Q: The target is a bacterial EthD domain-containing protein: MIVVLGFYKRHPDLSWEEFSDHWRNVHGALLRDTPEPRKAIRRYVQHHLRPNPGFPGESLPFDGFSESWYDSVESRQELWALPLWRDLVIPDEQTFLDTAATRVSVLDSQYTVIGDPITIGGEVVSFF

The starting minibinder is: HPTPEEILDYALQQAQEMMRKVNEELAQSGLSPEEKEERRQEAVDKVMAKIAKAILLVHEMEQQ

Backbone model:
Amino acid sequence: MIVVLGFYKRHPDLSWEEFSDHWRNVHGALLRDTPEPRKAIRRYVQHHLRPNPGFPGESLPFDGFSESWYDSVESRQELWALPLWRDLVIPDEQTFLDTAATRVSVLDSQYTVIGDPITIGGEVVSFF
Amino acid sequence: HPTPEEILDYALQQAQEMMRKVNEELAQSGLSPEEKEERRQEAVDKVMAKIAKAILLVHEMEQQ
Repeated sequence: MIVVLGFYKRHPDLSWEEFSDHWRNVHGALLRDTPEPRKAIRRYVQHHLRPNPGFPGESLPFDGFSESWYDSVESRQELWALPLWRDLVIPDEQTFLDTAATRVSVLDSQYTVIGDPITIGGEVVSFF
Repeated sequence: HPTPEEILDYALQQAQEMMRKVNEELAQSGLSPEEKEERRQEAVDKVMAKIAKAILLVHEMEQQ
């Protein structure tokens, strides 16, 4: 099983609220309700990152990211090769994303070869 | 025991602090606009990697 992370900036013509609403209610519904993506994508999670409204920290350089889980790289490639992906999914992305700014990471596994475990709140939760 | 949500939130907080520190360094650096943009993109790559590691950890926890 693999996970694909997509990191997105919103289309420059949209407010963040318009981006967030379309992504959740239109694009999310497209993937959920179309048989081929529904079958191929084992898990799909959207992380909507509201712009920093004056926090002392810096906003992240994207408006959201997604997790998409597939059985394999091949399973994902097969989905993307379908005409419906080209003809329905990609055009929808172009309506709410700045597609030139999209960055993708494909994750399989991580292994700590050298390093200490990561600790959060005094509990070990990862390793390096 | 941190929850999956707490792990991801912590990683996002760290990513924001990384971007803040880099932007402060670049503002004081005297680098050209092109060099600043290159350094920002390197920081974005590190932020993406940190989020990716958090997502993998969360997945391992959910498989147990």

A: All structures and outcomes here are computed rather than measured, with effects on binding inferred from models of the complex.

Q: How does the binder fare with p.Met48Leu/p.Leu56Pro/p.Glu62Lys?

A: It ranks far lower than the start, with no reliable docking predicted. Binder Met48 originally lies against target Phe7 and Arg103, Leu56 against Leu107 and Gln110, and Glu62 grazes Arg43. Proline could disrupt the second helix and lysine could repel Arg43, but the trial cannot separate these effects.

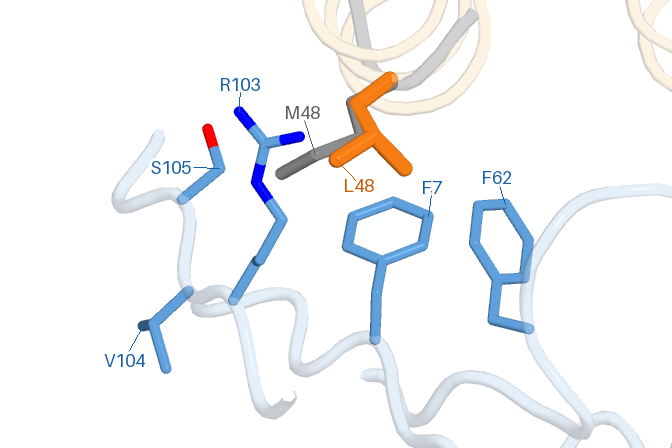
The p.Met48Leu site near target Phe7 and Arg103, with the variant overlaid on the earlier pose, the old side chain gray, the new orange and target residues blue. Each close-up shows one of several predicted models, with close polar atoms joined by dashes; the text counts only contacts that most of the models share.

Q: What about p.Arg20Tyr/p.Arg40Leu/p.His59Val?

A: This also ranks far lower, and its placement is uncertain. In the start, binder Arg20 skims target Pro56 to Glu58, Arg40 skims Pro61, and His59 rests on Trp69. Losing that ring contact may matter, though no substitution is isolated.

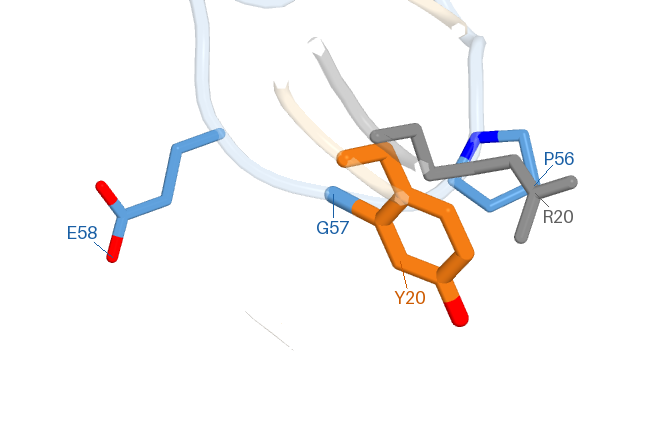
The p.Arg20Tyr site beside target Pro56, Gly57 and Glu58.

Q: And p.Ile55Val alone?

A: The rank is essentially unchanged, so the start stays. The shorter valine in the second helix keeps target Glu67 but loses Leu5, while binder Leu12 leaves target Phe65. The extra carbon seems dispensable.

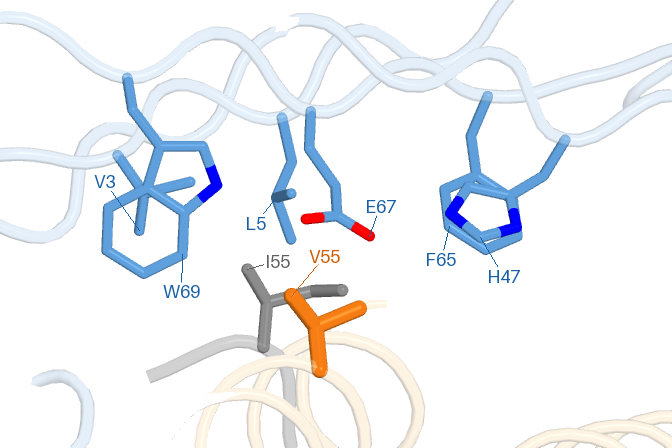
The p.Ile55Val site with target Leu5, Phe65 and Glu67.

Q: What does p.Arg40Tyr do?

A: It ranks far higher and becomes the best design so far. Tyrosine, like arginine, only brushes target Pro61, so local contacts do not explain the gain. The binder repositions: its Arg20 settles against target Glu58, while its Leu12, Asn23 and Val44 lose contact with Phe65, Glu58 and Arg103, respectively.

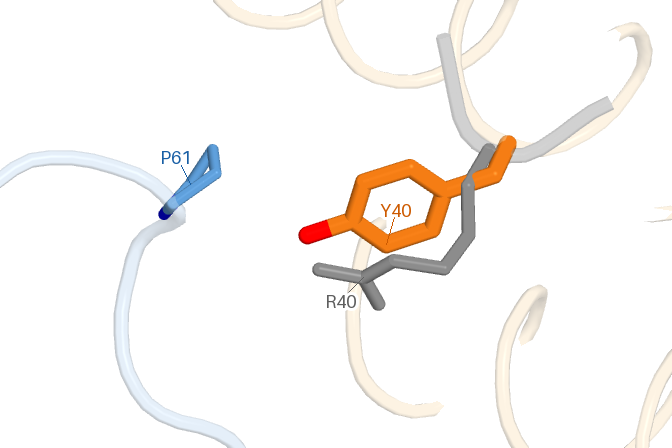
The p.Arg40Tyr site beside target Pro61.

Q: With Tyr40 carried forward, what about p.Leu8Lys in the first helix?

A: That ranks far lower. Leucine lightly touches target His47 and Phe65. Lysine meets His47 and forms a salt bridge with Glu67, but approaches the positive Arg43, and the binder shifts. Repulsion, or the cost of sheltering a charge from water, may outweigh the bridge.

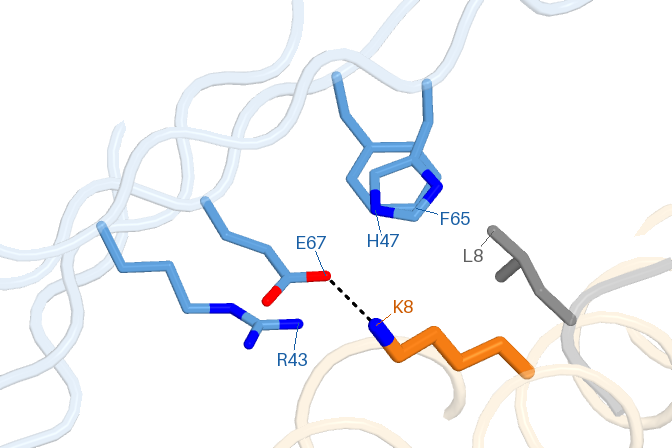
The p.Leu8Lys site among target Arg43, His47, Phe65 and Glu67.

Q: How does p.Met48Ile compare?

A: It ranks about level and is not kept. Despite some movement of the binder, isoleucine meets target Phe7, Phe62 and Arg103 just as methionine does, suggesting that either hydrophobic shape fits.

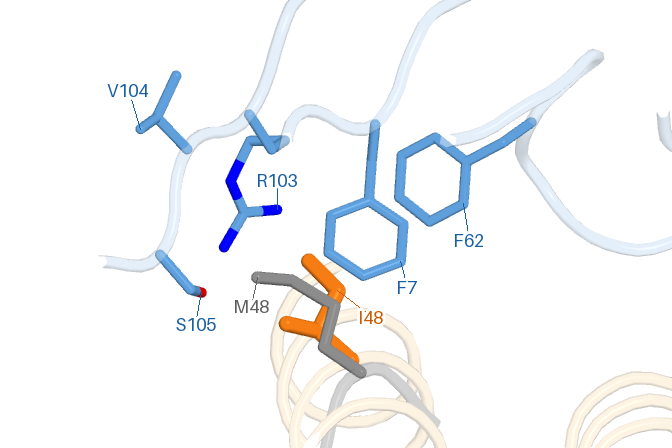
The p.Met48Ile site with target Phe7, Phe62 and Arg103.

Q: And p.Asn23His/p.Val44Ile/p.Glu62Asp?

A: Together they rank lower. Binder His23 gains contact with target Glu58, and Ile44 adds Arg103 to valine's Pro61 and Phe62. However, Asp62 loses glutamate's salt bridge to target Arg43. Its shorter reach is a plausible, unisolated cause.

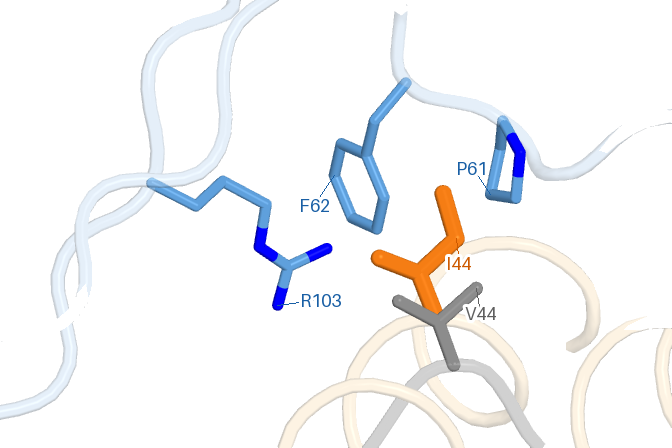
The p.Val44Ile site with target Pro61, Phe62 and Arg103.

Q: What happens with p.Ile51Thr?

A: The design ranks far lower, and no dependable complex emerges. Binder Ile51, midway along the second helix, nestles against target Phe7 and Phe65. Threonine is smaller and carries a hydroxyl, probably a poor match for these nonpolar rings.

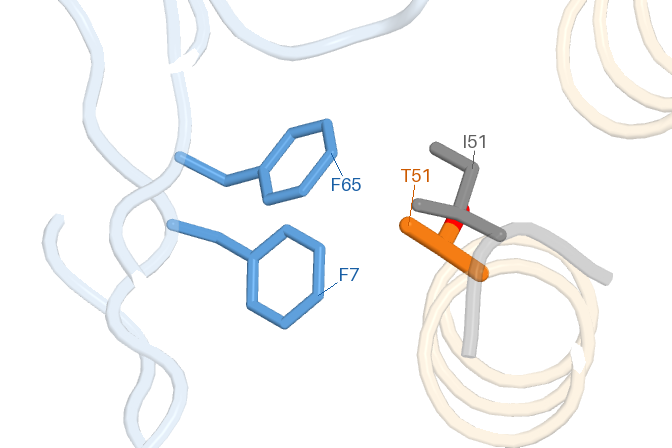
The p.Ile51Thr site with target Phe7 and Phe65.

Q: What comes of p.Tyr10Leu/p.Gln41Glu/p.Ile55Val?

A: This ranks higher, becoming the best design so far. Binder Leu10 lies along target Asp116, Pro117 and Ile118, where tyrosine has no steady partner. Glu41 turns glutamine's hydrogen bond to target Arg103 into a salt bridge, as binder Asp45 loses its own. Val55 keeps target Glu67 and trades Phe65 for Leu5. Valine alone makes little difference earlier, which points toward the other substitutions without isolating either.

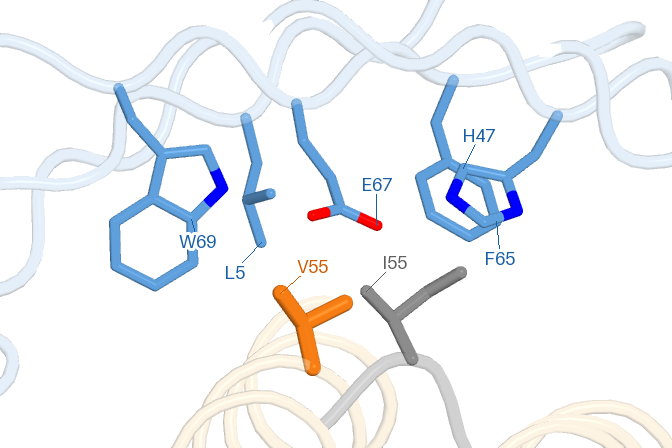
The p.Ile55Val site with target Leu5, Phe65 and Glu67.

Q: Building on all three, what about p.Glu41Asp/p.Ile51Leu/p.Leu57Phe?

A: It ranks far lower. Binder Asp41 still pairs with target Arg103, and Phe57 reaches Phe127 where leucine grazes Val113. But Leu51 loses target Phe62 while retaining Phe7 and Phe65, and binder Leu8 slips off Phe65. A looser fit on the aromatic patch may be responsible.

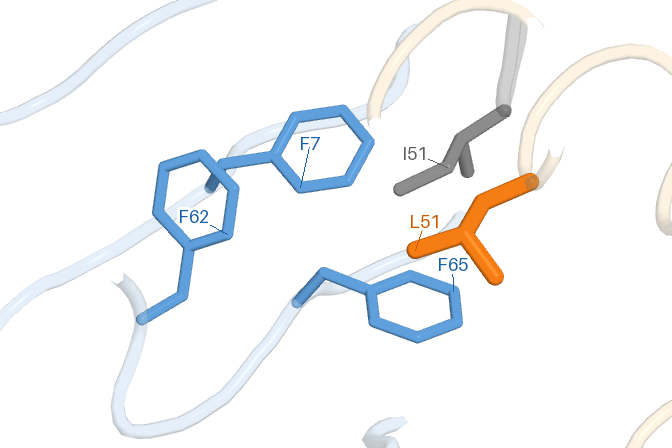
The p.Ile51Leu site with target Phe7, Phe62 and Phe65.

Q: How about p.Leu56Arg?

A: The variant ranks lower. Leucine covers target Leu107 and Ser109, whereas arginine hydrogen-bonds to the backbone of Asp108. That polar link apparently fails to repay the lost nonpolar contact.

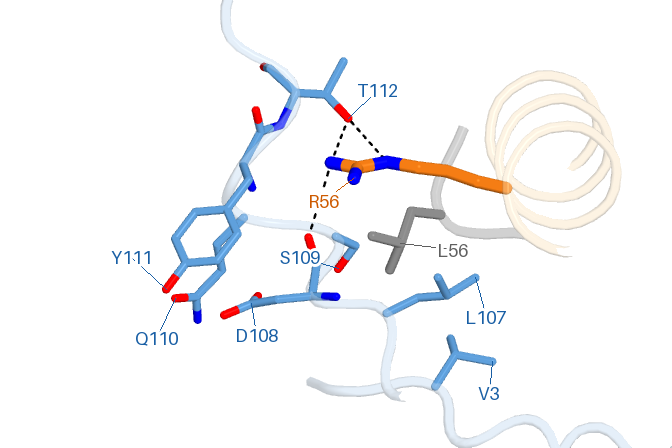
The p.Leu56Arg site near target Leu107, Asp108 and Ser109.

Q: And p.Asp9His/p.Leu12Tyr/p.Glu41Asp?

A: These rank far lower. Binder His9 gives up aspartate's contacts with target Thr119 and Ile120, including a hydrogen bond to the Ile120 backbone. Tyr12 keeps target Leu49, adds Phe65 and hydrogen-bonds to His47, while binder Leu8 loses Phe65. Asp41 retains the bridge to target Arg103. The blame cannot be apportioned.

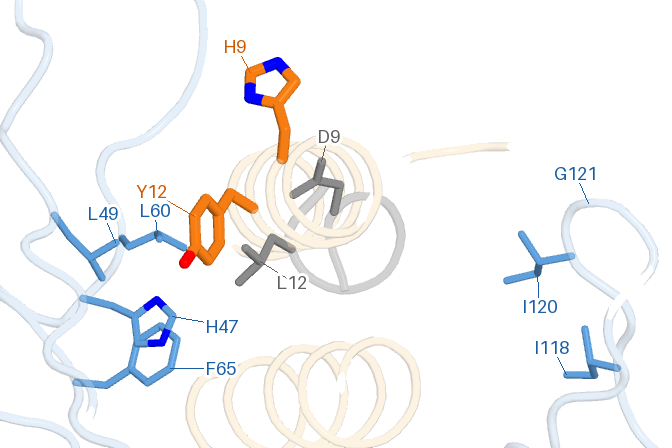
The p.Leu12Tyr and p.Asp9His sites near target His47, Leu49, Phe65 and Ile120.

Q: What about p.Leu8Val/p.Glu41His/p.His59Tyr?

A: The result ranks far lower, without a trustworthy binding arrangement. The substitutions alter binder residues that meet target Phe65, Arg103 and Trp69, respectively. Shortening Leu8, removing the negative charge or enlarging the ring could each contribute.

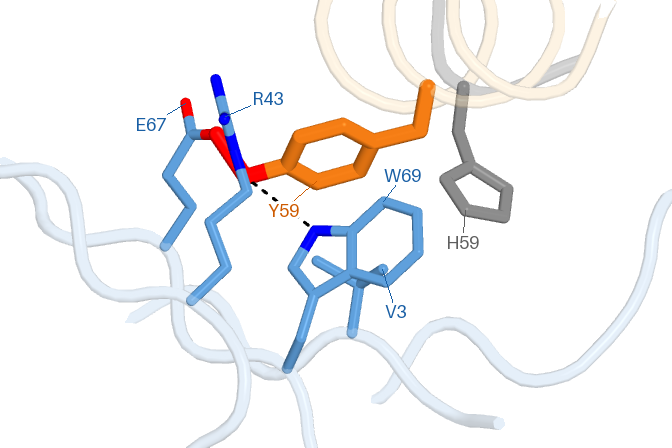
The p.His59Tyr site near target Arg43, Glu67 and Trp69.

Q: How does p.Glu6Asp/p.Leu8Val/p.Ala11Gly do?

A: It ranks far lower. Binder Asp6 loses glutamate's faint contact with target Ile118 and Thr119, and Val8 leaves Phe65, merely grazing His47. Binder position 11 has no steady partner either way, but glycine may destabilize the first helix.

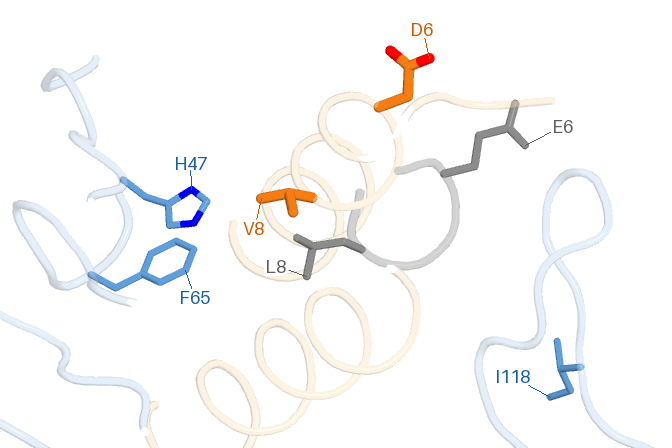
The p.Leu8Val and p.Glu6Asp sites with target His47, Phe65 and Ile118.

Q: And p.Glu6Thr/p.Leu12Tyr/p.Glu60Gln?

A: Far lower is where this one ranks. Binder Thr6 loses its target neighbors, and Gln60 skims target Gln110 and Tyr111 instead of Thr112. Tyr12 again adds target His47 and Phe65 to Leu49, while binder Leu8 loses Phe65. The repetition suggests that tyrosine crowds out Leu8, although it is never tested alone.

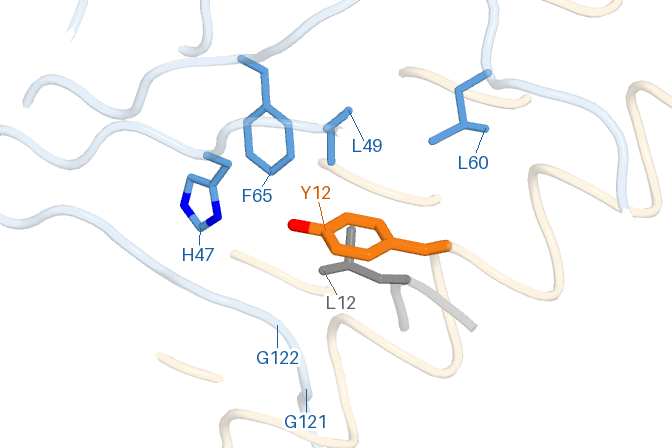
The p.Leu12Tyr site with target His47, Leu49 and Phe65.

Q: What follows from p.Leu8Val/p.Glu41Gln/p.Leu56Ile?

A: The combination ranks far lower. Binder Val8 hardly reaches target Phe65, Gln41 reduces the salt bridge with Arg103 to a hydrogen bond, and Ile56 keeps Leu107 but loses Ser109. Conservative changes may add up, and Val8 is a recurring suspect.

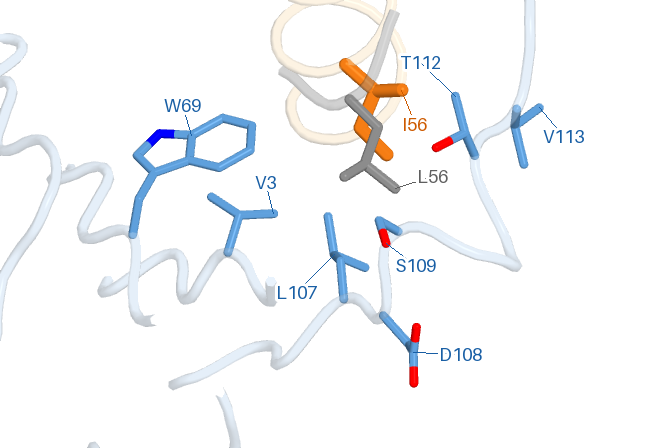
The p.Leu56Ile site near target Leu107 and Ser109.

Q: How does p.Leu8Lys fare in this background?

A: Again it ranks far lower. Leucine's contact with target Phe65 gives way to contact with His47, a salt bridge to Glu67 and proximity to Arg43. This reinforces the inference that a positive charge fits poorly here.

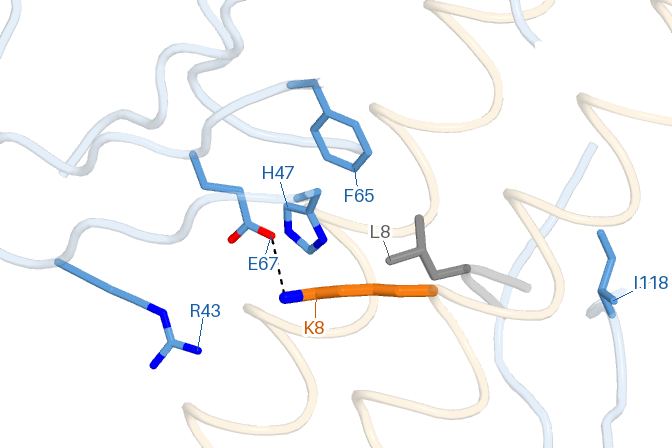
The p.Leu8Lys site among target Arg43, His47, Phe65 and Glu67.

Q: What about p.Leu57Ile?

A: Its rank hardly moves, so Leu57 stays. Isoleucine leans on target Ile114, whereas leucine just grazes Val113. This contact seems to contribute little.

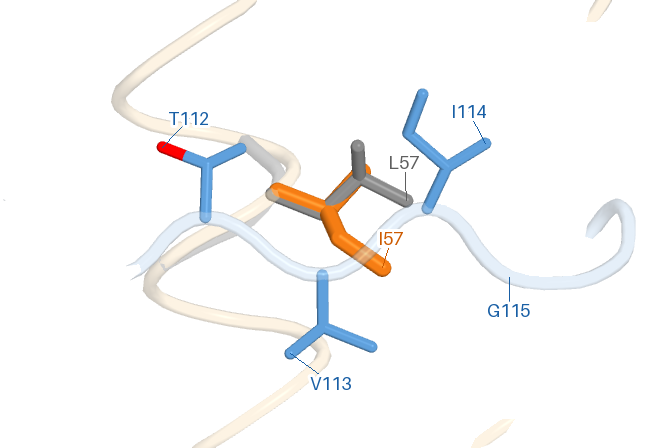
The p.Leu57Ile site beside target Val113 and Ile114.

Q: And p.Val44Ala?

A: It ranks lower. Valine spans target Pro61 and Arg103, while alanine reaches only Pro61. The binder shifts, its Asn23 hydrogen-bonding to the target Gly57 backbone, Tyr40 meeting Pro61 and Asp45 pairing with Arg103. These gains apparently do not replace valine's bulk.

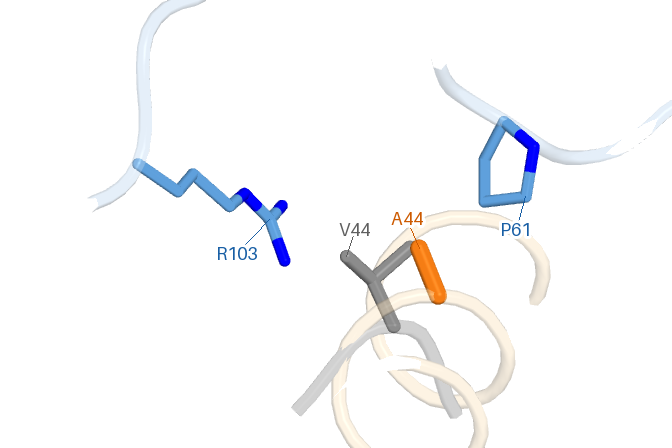
The p.Val44Ala site with target Pro61 and Arg103.

Q: Which design is best overall?

A: The one carrying p.Tyr10Leu/p.Arg40Tyr/p.Gln41Glu/p.Ile55Val, which ranks far higher than the start and has a confidently predicted interface: HPTPEEILDLALQQAQEMMRKVNEELAQSGLSPEEKEERYEEAVDKVMAKIAKAVLLVHEMEQQ

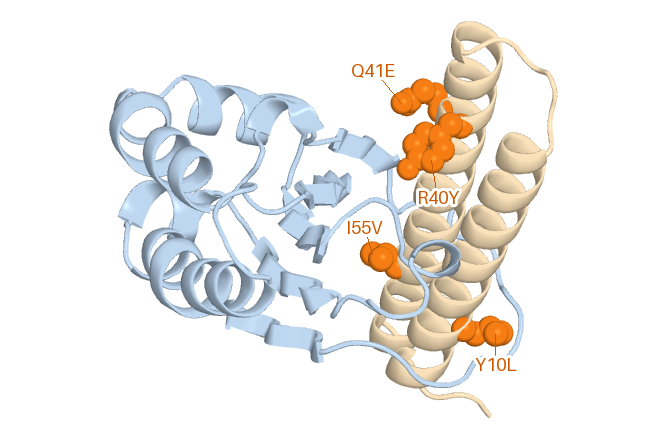
The final complex, with the target pale blue, the binder pale orange and side chains differing from the start as orange spheres.

Q: What does this target want from a binder?

A: The predictions favor hydrophobic side chains over target Phe7, Phe62 and Phe65: leucine at binder position 8, methionine or isoleucine at 48, and isoleucine at 51. Around them, binder Val44 covers target Pro61 and Arg103, Leu56 covers Leu107, and position 55 accepts valine or isoleucine. Tyr40 brings the clearest single gain, for reasons the contacts leave open.

With less certainty, since they change only in combinations, the predictions favor binder Glu41 and Glu62 opposite target Arg103 and Arg43, His59 against Trp69, Leu12 against Leu49, and Asp9 and Leu10 along the target loop from Asp116 to Ile120.

They disfavor lysine at binder position 8, threonine at 51, arginine at 56 and alanine at 44. Val8 and Tyr12 appear only in combinations that rank far lower. In these models, a new hydrogen bond or salt bridge does not make up for lost hydrophobic fit.